# An antibody Fv against a Desulfuromonadia toxin

The surface this antibody covered on its target, a Desulfuromonadia toxin or one domain of it, comprised the N-terminal tail, the following strand, neighbouring helices and a glutamine-containing loop.

Target: MQEFHYFPTPNFAARLSKIEKHDPPGHARILGVIDRLLKNPGDADGWMHGAFQGRLKKYVGRRDYRLIYHWCELCRKEGKKFEDKCGFCQQVQDNSVVFFEIYHKNEANRI

Starting design: VH: QVQLQQPGTDLVKPGASVKLSCKASGYTFTDHRMHWVKQRPGQGLEWIGNIDPDKGSTNQNEKFKNKATLTVDKSSSTAYMHLSSLTSEDSAVYYCAIGTWKLLYWGQGTTLTVSS VL: DIVMTQSQKFMSTSVGDRVSVTCKASQNVANVVAWYQQKPGQSPKALIYSATRRASGVPDRFTGSGSGTDFTLTISDVQSEDLTEYFCEQNYISPYTFGGGTKLEIK

Folding the sequences together gives this model.
């Protein structure tokens, strides 16, 4: 079982903080999914389209939230596929999972 | 139950080298990176680096790049930190620790004294 | 390197009080901050991680808050065993760095 380093973007952290204030049970479910992805980042529910095209998606709980992420080991094995989109490549280690965004299902048209 | 066993003290002379040990038990050794932390009286805590015990790869604080070398022995579930060219500035308590989001399990620390 | 500043080295408090320990990062560390307690002669003990998450077995009187650059550990209903030292840590960007510590003392 592999252990990965938690690397949220500033945007992801800000969104998570807002959810903690307004939906504490949803926040707890999100943290549980983050914990699982740090042990197995390949356990995605699909791929993103649009602005986040090619990055991974994971549903939370009863599918009321979605996480957008990728992990650096895979990205670098694929020739740093997201280097220009991530912006953190030189600052993060191979064993990192980068969390880009979290959104509620009712916000999907803003993604 | 998770334990990280470190020798309590070590006394060495300036200019010498030392190899500090951290024996892990109560978990699968290869599942967690081993971290090393230095604590000098009045200087606080300094992160030295960590090592992936499965692959042997390291992430190190540049400050300690030429001072500390991190290794593991998978067969004995033991992590090592080799400190070279010792000076009085290296006198400190050295901890090993593991954890994903934070350093959750810590050894009791080895007090290293570098004295002539 | 990211500097974590705990501006008060010592704080005076009384049993039963509410006290807040602050920590400021020299640049944005998102929410990737942990808080540790260290009693004399002991190794550090994790209290809070990801700025607000309580580690297992840590009493409810310990709470963490903040994001970005400003972080706070709050202890409500201070107990005598809480009168010891607290460190913040960022493990966002290598090298991971600790604050200088804050010692809680009896008033």
């Amino acid at each position: 079982m592999q252990e990965f380093h938690y690397f949220p973007t500033p945007n992801f952290a800000a969104r998570l903080s807002k959810i903690e204030k307004h939906d504490p049970p949803g926040h707890a479910r999100i943290l549980g999914v983050i914990d699982r992805l740090l042990k197995n980042p390949g356990d995605a529910d699909g791929w993103m389209h649009g602005a986040f095209q090619g990055r991974l998606k994971k549903y939370v709980g009863r599918r009321d939230y979605r996480l957008i992420y990728h992990w650096c080991e895979l990205c670098r094995k694929e020739g740093k596929k997201f280097e220009d989109k991530c912006g953190f490549c030189q600052q993060v280690q191979d064993n990192s999972v980068v969390f880009f965004e979290i959104y509620h299902k009712n916000e999907a048209n803003r993604i | 139950q998770v334990q990280l066993q470190q020798p309590g003290t070590d006394l060495v002379k300036p200019g010498a080298s030392v190899k500090l040990s951290c024996k892990a038990s109560g978990y699968t050794f290869t599942d967690h990176r081993m971290h090393w932390v230095k604590q000098r009286p009045g200087q606080g805590l300094e992160w030295i680096g960590n090592i992936d015990p499965d692959k042997g790869s390291t992430n190190q604080n540049e400050k300690f790049k030429n001072k500390a070398t991190l290794t593991v022995d998978k067969s004995s579930s033991t992590a090592y930190m080799h400190l070279s060219s010792l000076t009085s500035e290296d006198s400190a308590v050295y901890y090993c620790a593991i954890g994903t989001w934070k350093l959750l399990y810590w050894g009791q620390g080895t007090t290293l004294t570098v004295s002539s | 390197d990211i500097v974590m500043t705990q501006s008060q080295k010592f704080m005076s408090t009384s049993v039963g009080d509410r006290v807040s320990v602050t920590c400021k990062a020299s640049q944005n560390v998102a929410n990737v901050v942990a808080w540790y307690q260290q009693k004399p002669g002991q190794s550090p003990k994790a209290l809070i991680y990801s700025a607000t998450r309580r580690a297992s077995g840590v009493p409810d009187r310990f709470t963490g808050s903040g994001s970005g650059t400003d972080f706070t550990l709050t202890i409500s209903d201070v107990q005598s065993e809480d009168l010891t030292e607290y460190f913040c840590e960022q493990n966002y960007i290598s090298p991971y760095t600790f604050g200088g510590g804050t010692k809680l003392e009896i008033k």

H: and L: mark the binder's heavy and light chains, each numbered sequentially; unprefixed residues are the target's. All structures and binding changes were computed, and none was confirmed by measurement.

## 1. L:Thr52Glu, L:Tyr92Phe and L:Ser94Tyr

In CDR-L3, L:Tyr92 packed against Phe7 and Pro8 and hydrogen-bonded to the Pro8 backbone, while L:Ser94 grazed Gln93. L:Thr52, in CDR-L2, lay near Glu20. Replacing all three gave a large predicted loss. No reliable pose emerged, and no single replacement could be blamed.

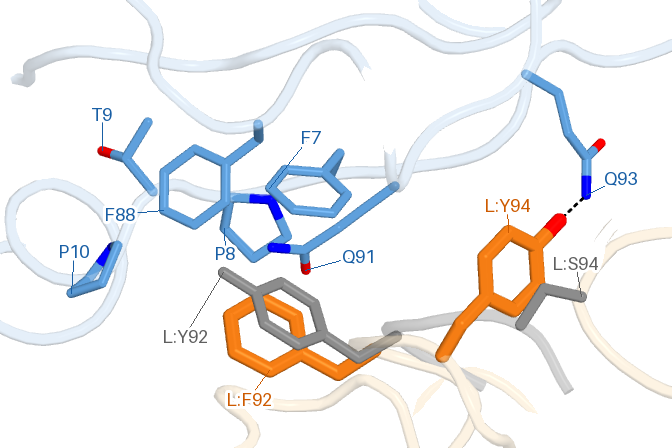
L:Tyr92Phe and L:Ser94Tyr near Phe7, Pro8 and Gln93, with old side chains gray, new ones orange and target residues blue. In every panel, a dashed line is a polar contact in that particular model; the description keeps to bonds found in a majority of the models.

## 2. H:Asp31Asn, H:Thr100Ser and L:Tyr92Gln

Besides L:Tyr92, this variant changed H:Asp31 (CDR-H1), hydrogen-bonded to the Met1 backbone, and H:Thr100 (CDR-H3), hydrogen-bonded to Glu3. Computed binding went down sharply. The pose was uncertain, leaving three disturbed contacts as possible causes.

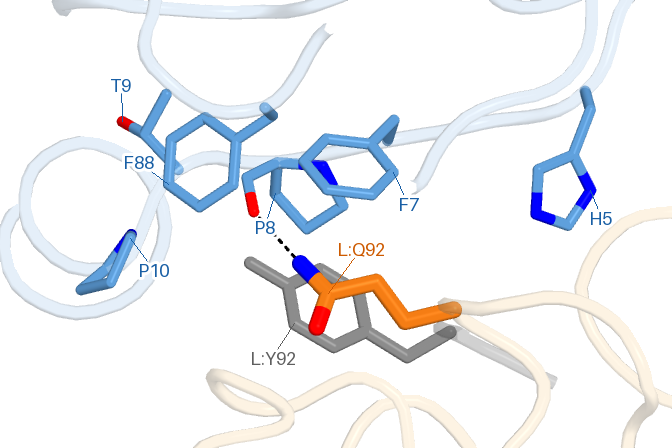
L:Tyr92Gln beside Phe7 and Pro8.

## 3. L:Asn31Phe

L:Asn31, in CDR-L1, rested against helical Ala13. Phenylalanine was predicted to diminish binding greatly. Although the complex could not be modelled confidently, the ring may have been too bulky so near the helix.

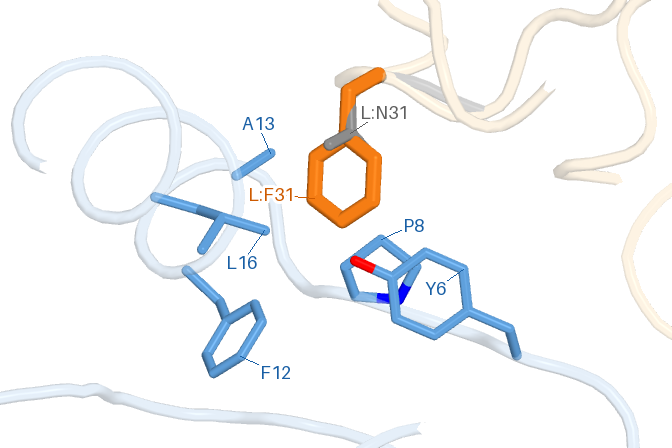
L:Asn31Phe near Tyr6 and Ala13, overlaid on the earlier pose.

## 4. L:Tyr92Phe

This replacement removed only the hydroxyl from the ring lying on Phe7 and Pro8. Predicted binding was reduced. No dependable pose resulted, but the hydroxyl's likely role, bonding to the Pro8 backbone, would explain the loss.

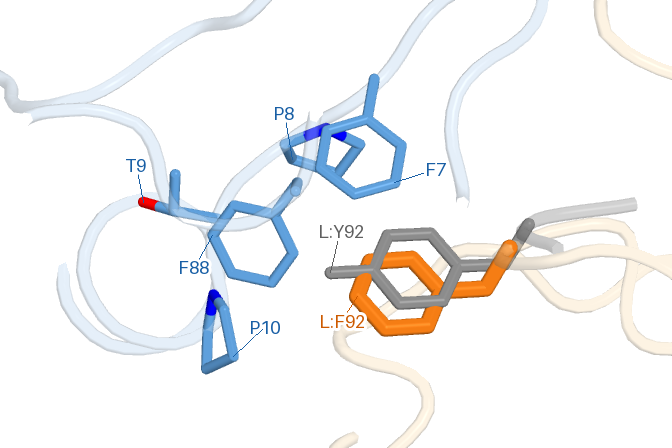
L:Tyr92Phe beside Phe7 and Pro8.

## 5. L:Ala30Leu, L:Asn31Met and L:Tyr92Ile

L:Ala30 brushed Pro8, Thr9 and Ala13, L:Asn31 met Ala13, and L:Tyr92 covered Phe7 and Pro8. The three hydrophobic replacements brought a large predicted loss. With the placement unresolved, crowding and lost hydrogen bonding were both plausible.

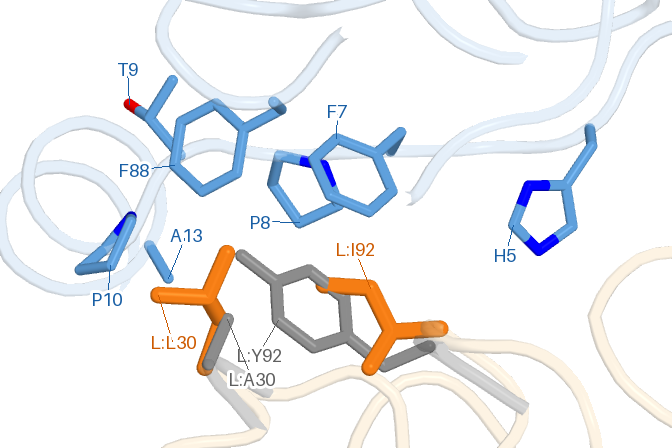
L:Tyr92Ile and L:Ala30Leu near Phe7, Pro8 and Ala13, overlaid on the earlier pose.

## 6. L:Tyr96Lys

L:Tyr96, in CDR-L3, made only glancing contact with His5 and Gln93. Lysine was predicted to impair binding. The variant had no trustworthy pose, and such faint original contacts did not explain the result.

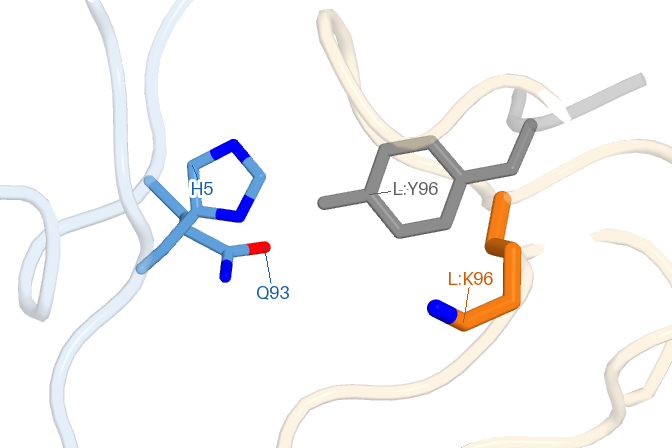
L:Tyr96Lys near His5 and Gln93.

## 7. L:Tyr92Ile

Isoleucine alone replaced the tyrosine on Phe7 and Pro8. Computed binding fell steeply, further than with phenylalanine. The pose was again uncertain, but the comparison suggested that the flat ring mattered as well as the hydroxyl.

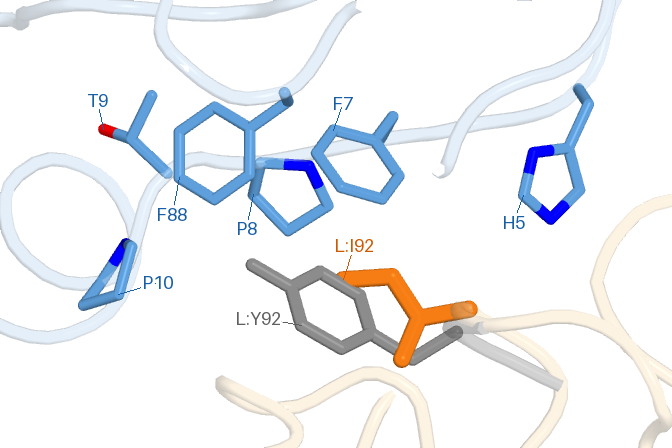
L:Tyr92Ile beside Phe7 and Pro8, overlaid on the earlier pose.

## 8. L:Asn28Gly and L:Tyr92Phe

L:Asn28, in CDR-L1, skimmed Pro10, near the L:Tyr92 contact with Phe7 and Pro8. The predicted loss was large, exceeding that of L:Tyr92Phe alone. No convincing pose was found; glycine may have added to the cost by loosening its loop.

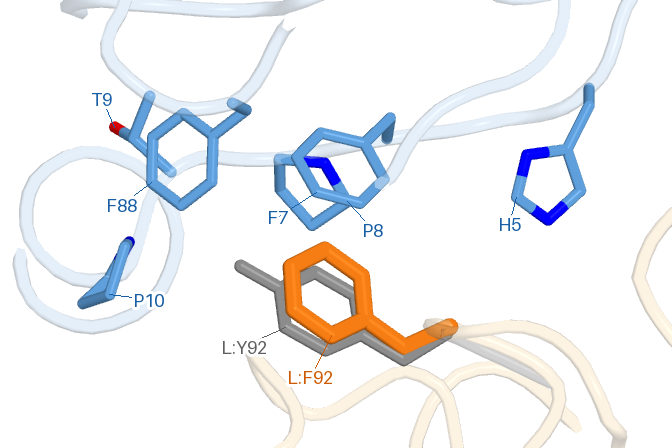
L:Tyr92Phe near Phe7, Pro8 and Pro10, overlaid on the earlier pose.

## 9. H:Asp31Ser

H:Asp31 packed on Met1 and hydrogen-bonded to its backbone. Serine gave a predicted gain, and this variant became the current lead. It only brushed Met1, Gln2 and Glu3, and H:His32 lost its contacts with Glu3. Fewer contacts hardly explained a gain, though removing a negative charge near Glu3 may have helped.

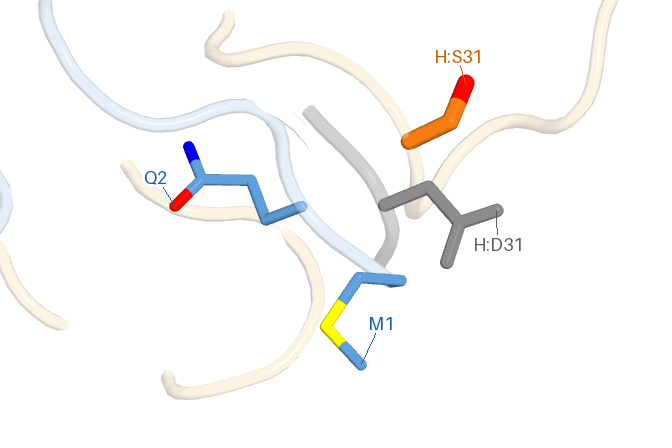
H:Asp31Ser beside Met1 and Gln2.

## 10. H:His32Lys, H:Asp52Asn and L:Asn31Asp

In the current lead, H:His32 (CDR-H1) and H:Asp52 (CDR-H2) both grazed Gln2, while L:Asn31 rested on Ala13. Predicted binding was improved, and all three replacements were carried forward.

H:Lys32 formed a salt bridge with Glu3, while H:Asn52 and L:Asp31 kept their predecessors' contacts. The H:Ser31 backbone gained a hydrogen bond to Gln2, and H:Arg33 packed on Gln93. A more positive heavy chain may have suited Glu3, but no replacement was isolated.

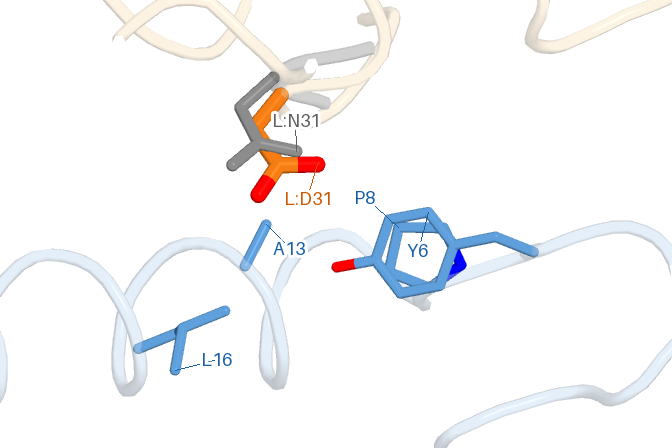
L:Asn31Asp near Tyr6, Pro8 and Ala13.

## 11. L:Tyr96Lys

L:Tyr96 now hydrogen-bonded to Gln93. Against the current lead, lysine was predicted to impair binding severely. It made no lasting target contact, H:Arg33 left Gln93, and a backbone hydrogen bond between H:Ser31 and Glu3 disappeared. The rigid ring may have supported this region in a way flexible lysine could not.

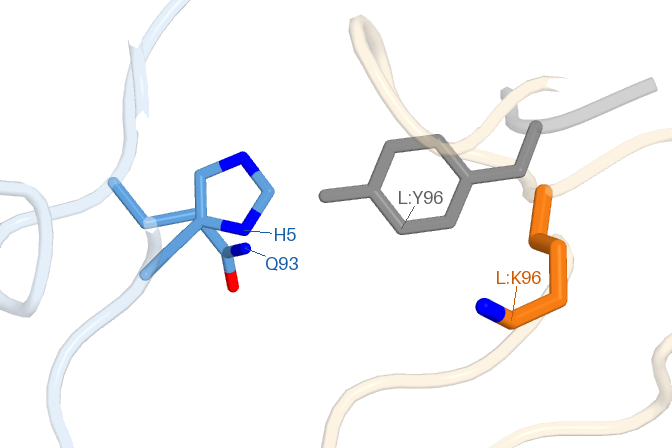
L:Tyr96Lys near His5 and Gln93.

## 12. L:Ile93Tyr

L:Ile93, in CDR-L3, lightly touched Gln91. With tyrosine, computed binding went down. The ring packed on Phe7 and Gln91, and L:Tyr96 packed on Gln93, but H:Arg33 shifted from Gln93 to Asn95 and H:Ser31 lost its bond to Gln2. The extra bulk perhaps displaced more useful contacts.

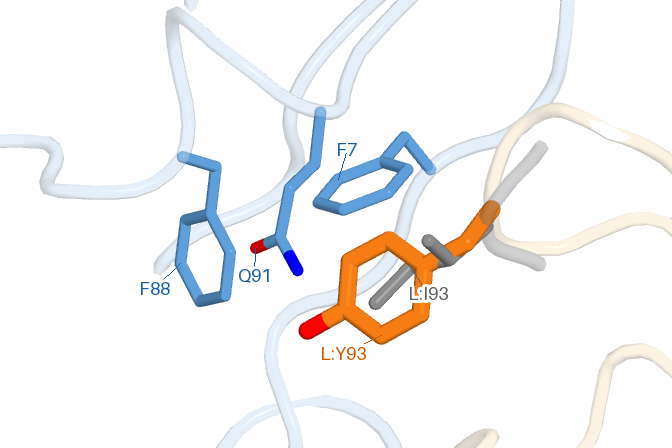
L:Ile93Tyr among Phe7, Phe88 and Gln91.

## 13. L:Asn28Asp, L:Val32His and L:Tyr92Phe

L:Asn28 lay against Pro10, L:Val32 (CDR-L1) against Tyr6 and Pro8, and L:Tyr92 against Phe7 and Pro8. A large predicted loss followed, without a reliable pose. Histidine may have fitted valine's nonpolar niche poorly, but L:Tyr92Phe had already been unfavourable alone.

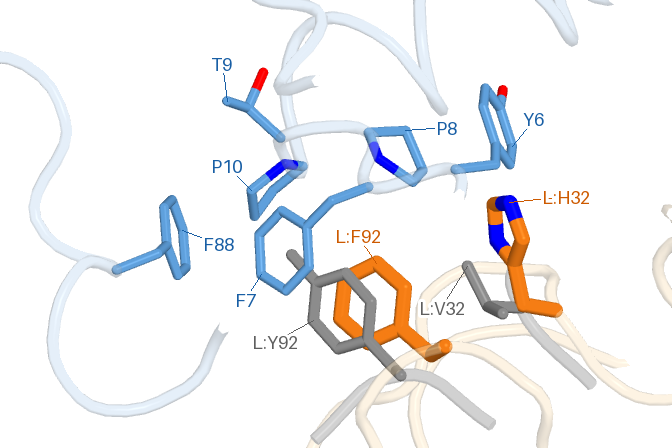
L:Tyr92Phe and L:Val32His around Tyr6, Phe7 and Pro8.

## 14. H:Lys32Gln, L:Tyr92Phe and L:Tyr96Gly

These positions supplied, respectively, the Glu3 salt bridge and the hydrogen bonds to Pro8 and Gln93. Predicted binding was greatly reduced. The model settled on no clear arrangement, possibly because three polar contacts were disturbed together.

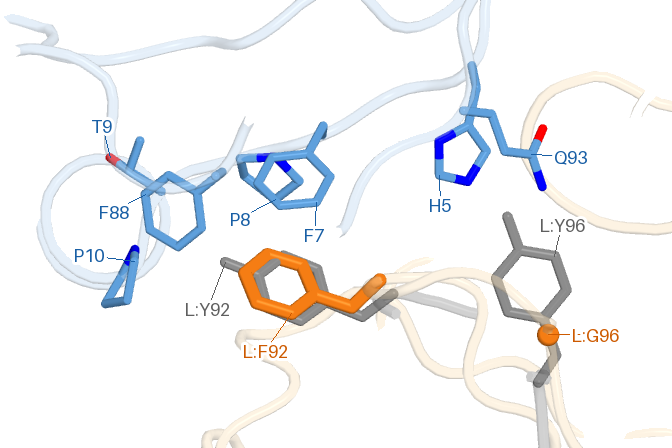
L:Tyr92Phe and L:Tyr96Gly near Phe7, Pro8 and Gln93.

## 15. H:Trp101Gln and L:Ser94Val

H:Trp101, in CDR-H3, packed on Tyr6, Leu31, Ile34, Asp35 and Leu38 and hydrogen-bonded to Asp35; L:Ser94 had no persistent contact. The pair was predicted to boost binding greatly and became the current lead.

H:Gln101 hydrogen-bonded to Glu3 and the backbones of Phe4 and Tyr6, and packed on His5 and Tyr6. L:Val94 packed on Gln91 and hydrogen-bonded to it through its own backbone. H:Arg33 gained packing on Met1 and L:Ser50 on Tyr6, while H:Ser31 rearranged its backbone bonds and H:Lys32 lost its salt bridge.

Glutamine's amide can both donate and accept hydrogen bonds, which may suit exposed backbone, and branched valine may have steadied CDR-L3. Their separate contributions remained unknown.

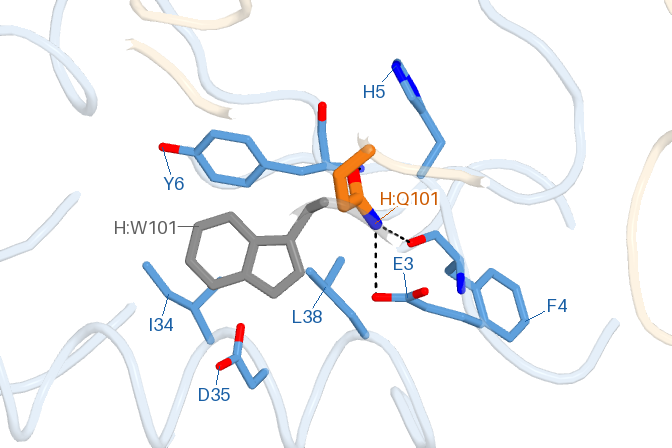
H:Trp101Gln with Glu3 through Tyr6, Ile34, Asp35 and Leu38.

## 16. H:Lys55Asn

H:Lys55, in CDR-H2, formed a salt bridge with Glu73. With asparagine, predicted binding was essentially unchanged, and the current lead kept lysine. Asparagine held no stable contact, suggesting that the bridge contributed little, as is common for solvent-exposed ion pairs.

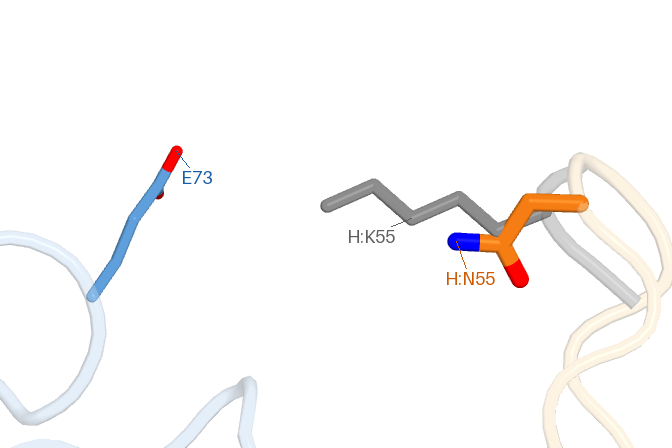
H:Lys55Asn near Glu73.

## The final design and the target's preferences

Variant 15 was the best overall, with a confidently modelled interface and a large predicted gain over the start. It carried H:Asp31Ser, H:His32Lys, H:Asp52Asn, H:Trp101Gln, L:Asn31Asp and L:Ser94Val.

Final design: VH: QVQLQQPGTDLVKPGASVKLSCKASGYTFTSKRMHWVKQRPGQGLEWIGNINPDKGSTNQNEKFKNKATLTVDKSSSTAYMHLSSLTSEDSAVYYCAIGTQKLLYWGQGTTLTVSS VL: DIVMTQSQKFMSTSVGDRVSVTCKASQNVADVVAWYQQKPGQSPKALIYSATRRASGVPDRFTGSGSGTDFTLTISDVQSEDLTEYFCEQNYIVPYTFGGGTKLEIK

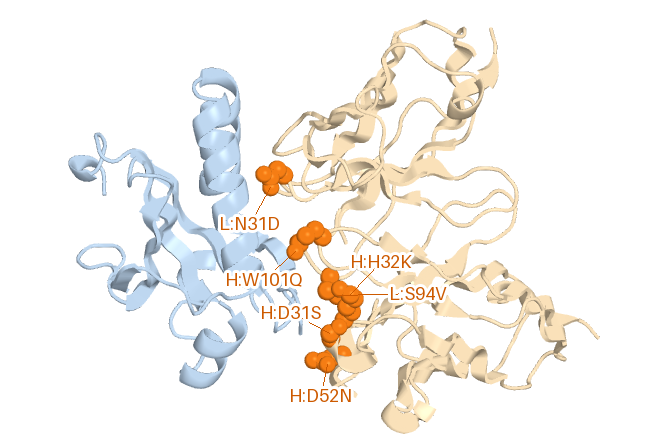
The final complex, with the target pale blue, the binder pale orange and changed side chains as orange spheres.

The predictions favoured a binder that followed the target from Met1 to Pro8 and also held the Gln91 loop. Along that first stretch, they favoured small, neutral serine at H:31 and tyrosine at L:92, offering both a ring and a hydrogen bond. Glutamine at H:101, bonding to the target backbone, was favoured together with valine at L:94 against Gln91. Tyrosine at L:96 suited Gln93.

H:Lys32, H:Asn52 and L:Asp31 were supported only as a group. L:Val32 on Tyr6 and Pro8 and the L:Arg53 salt bridge to Asp35 persisted but were never tested alone, while the Glu73 bridge appeared dispensable.

The predictions argued against replacing L:Tyr92, putting lysine at L:96, or adding aromatic bulk at L:31 or L:93.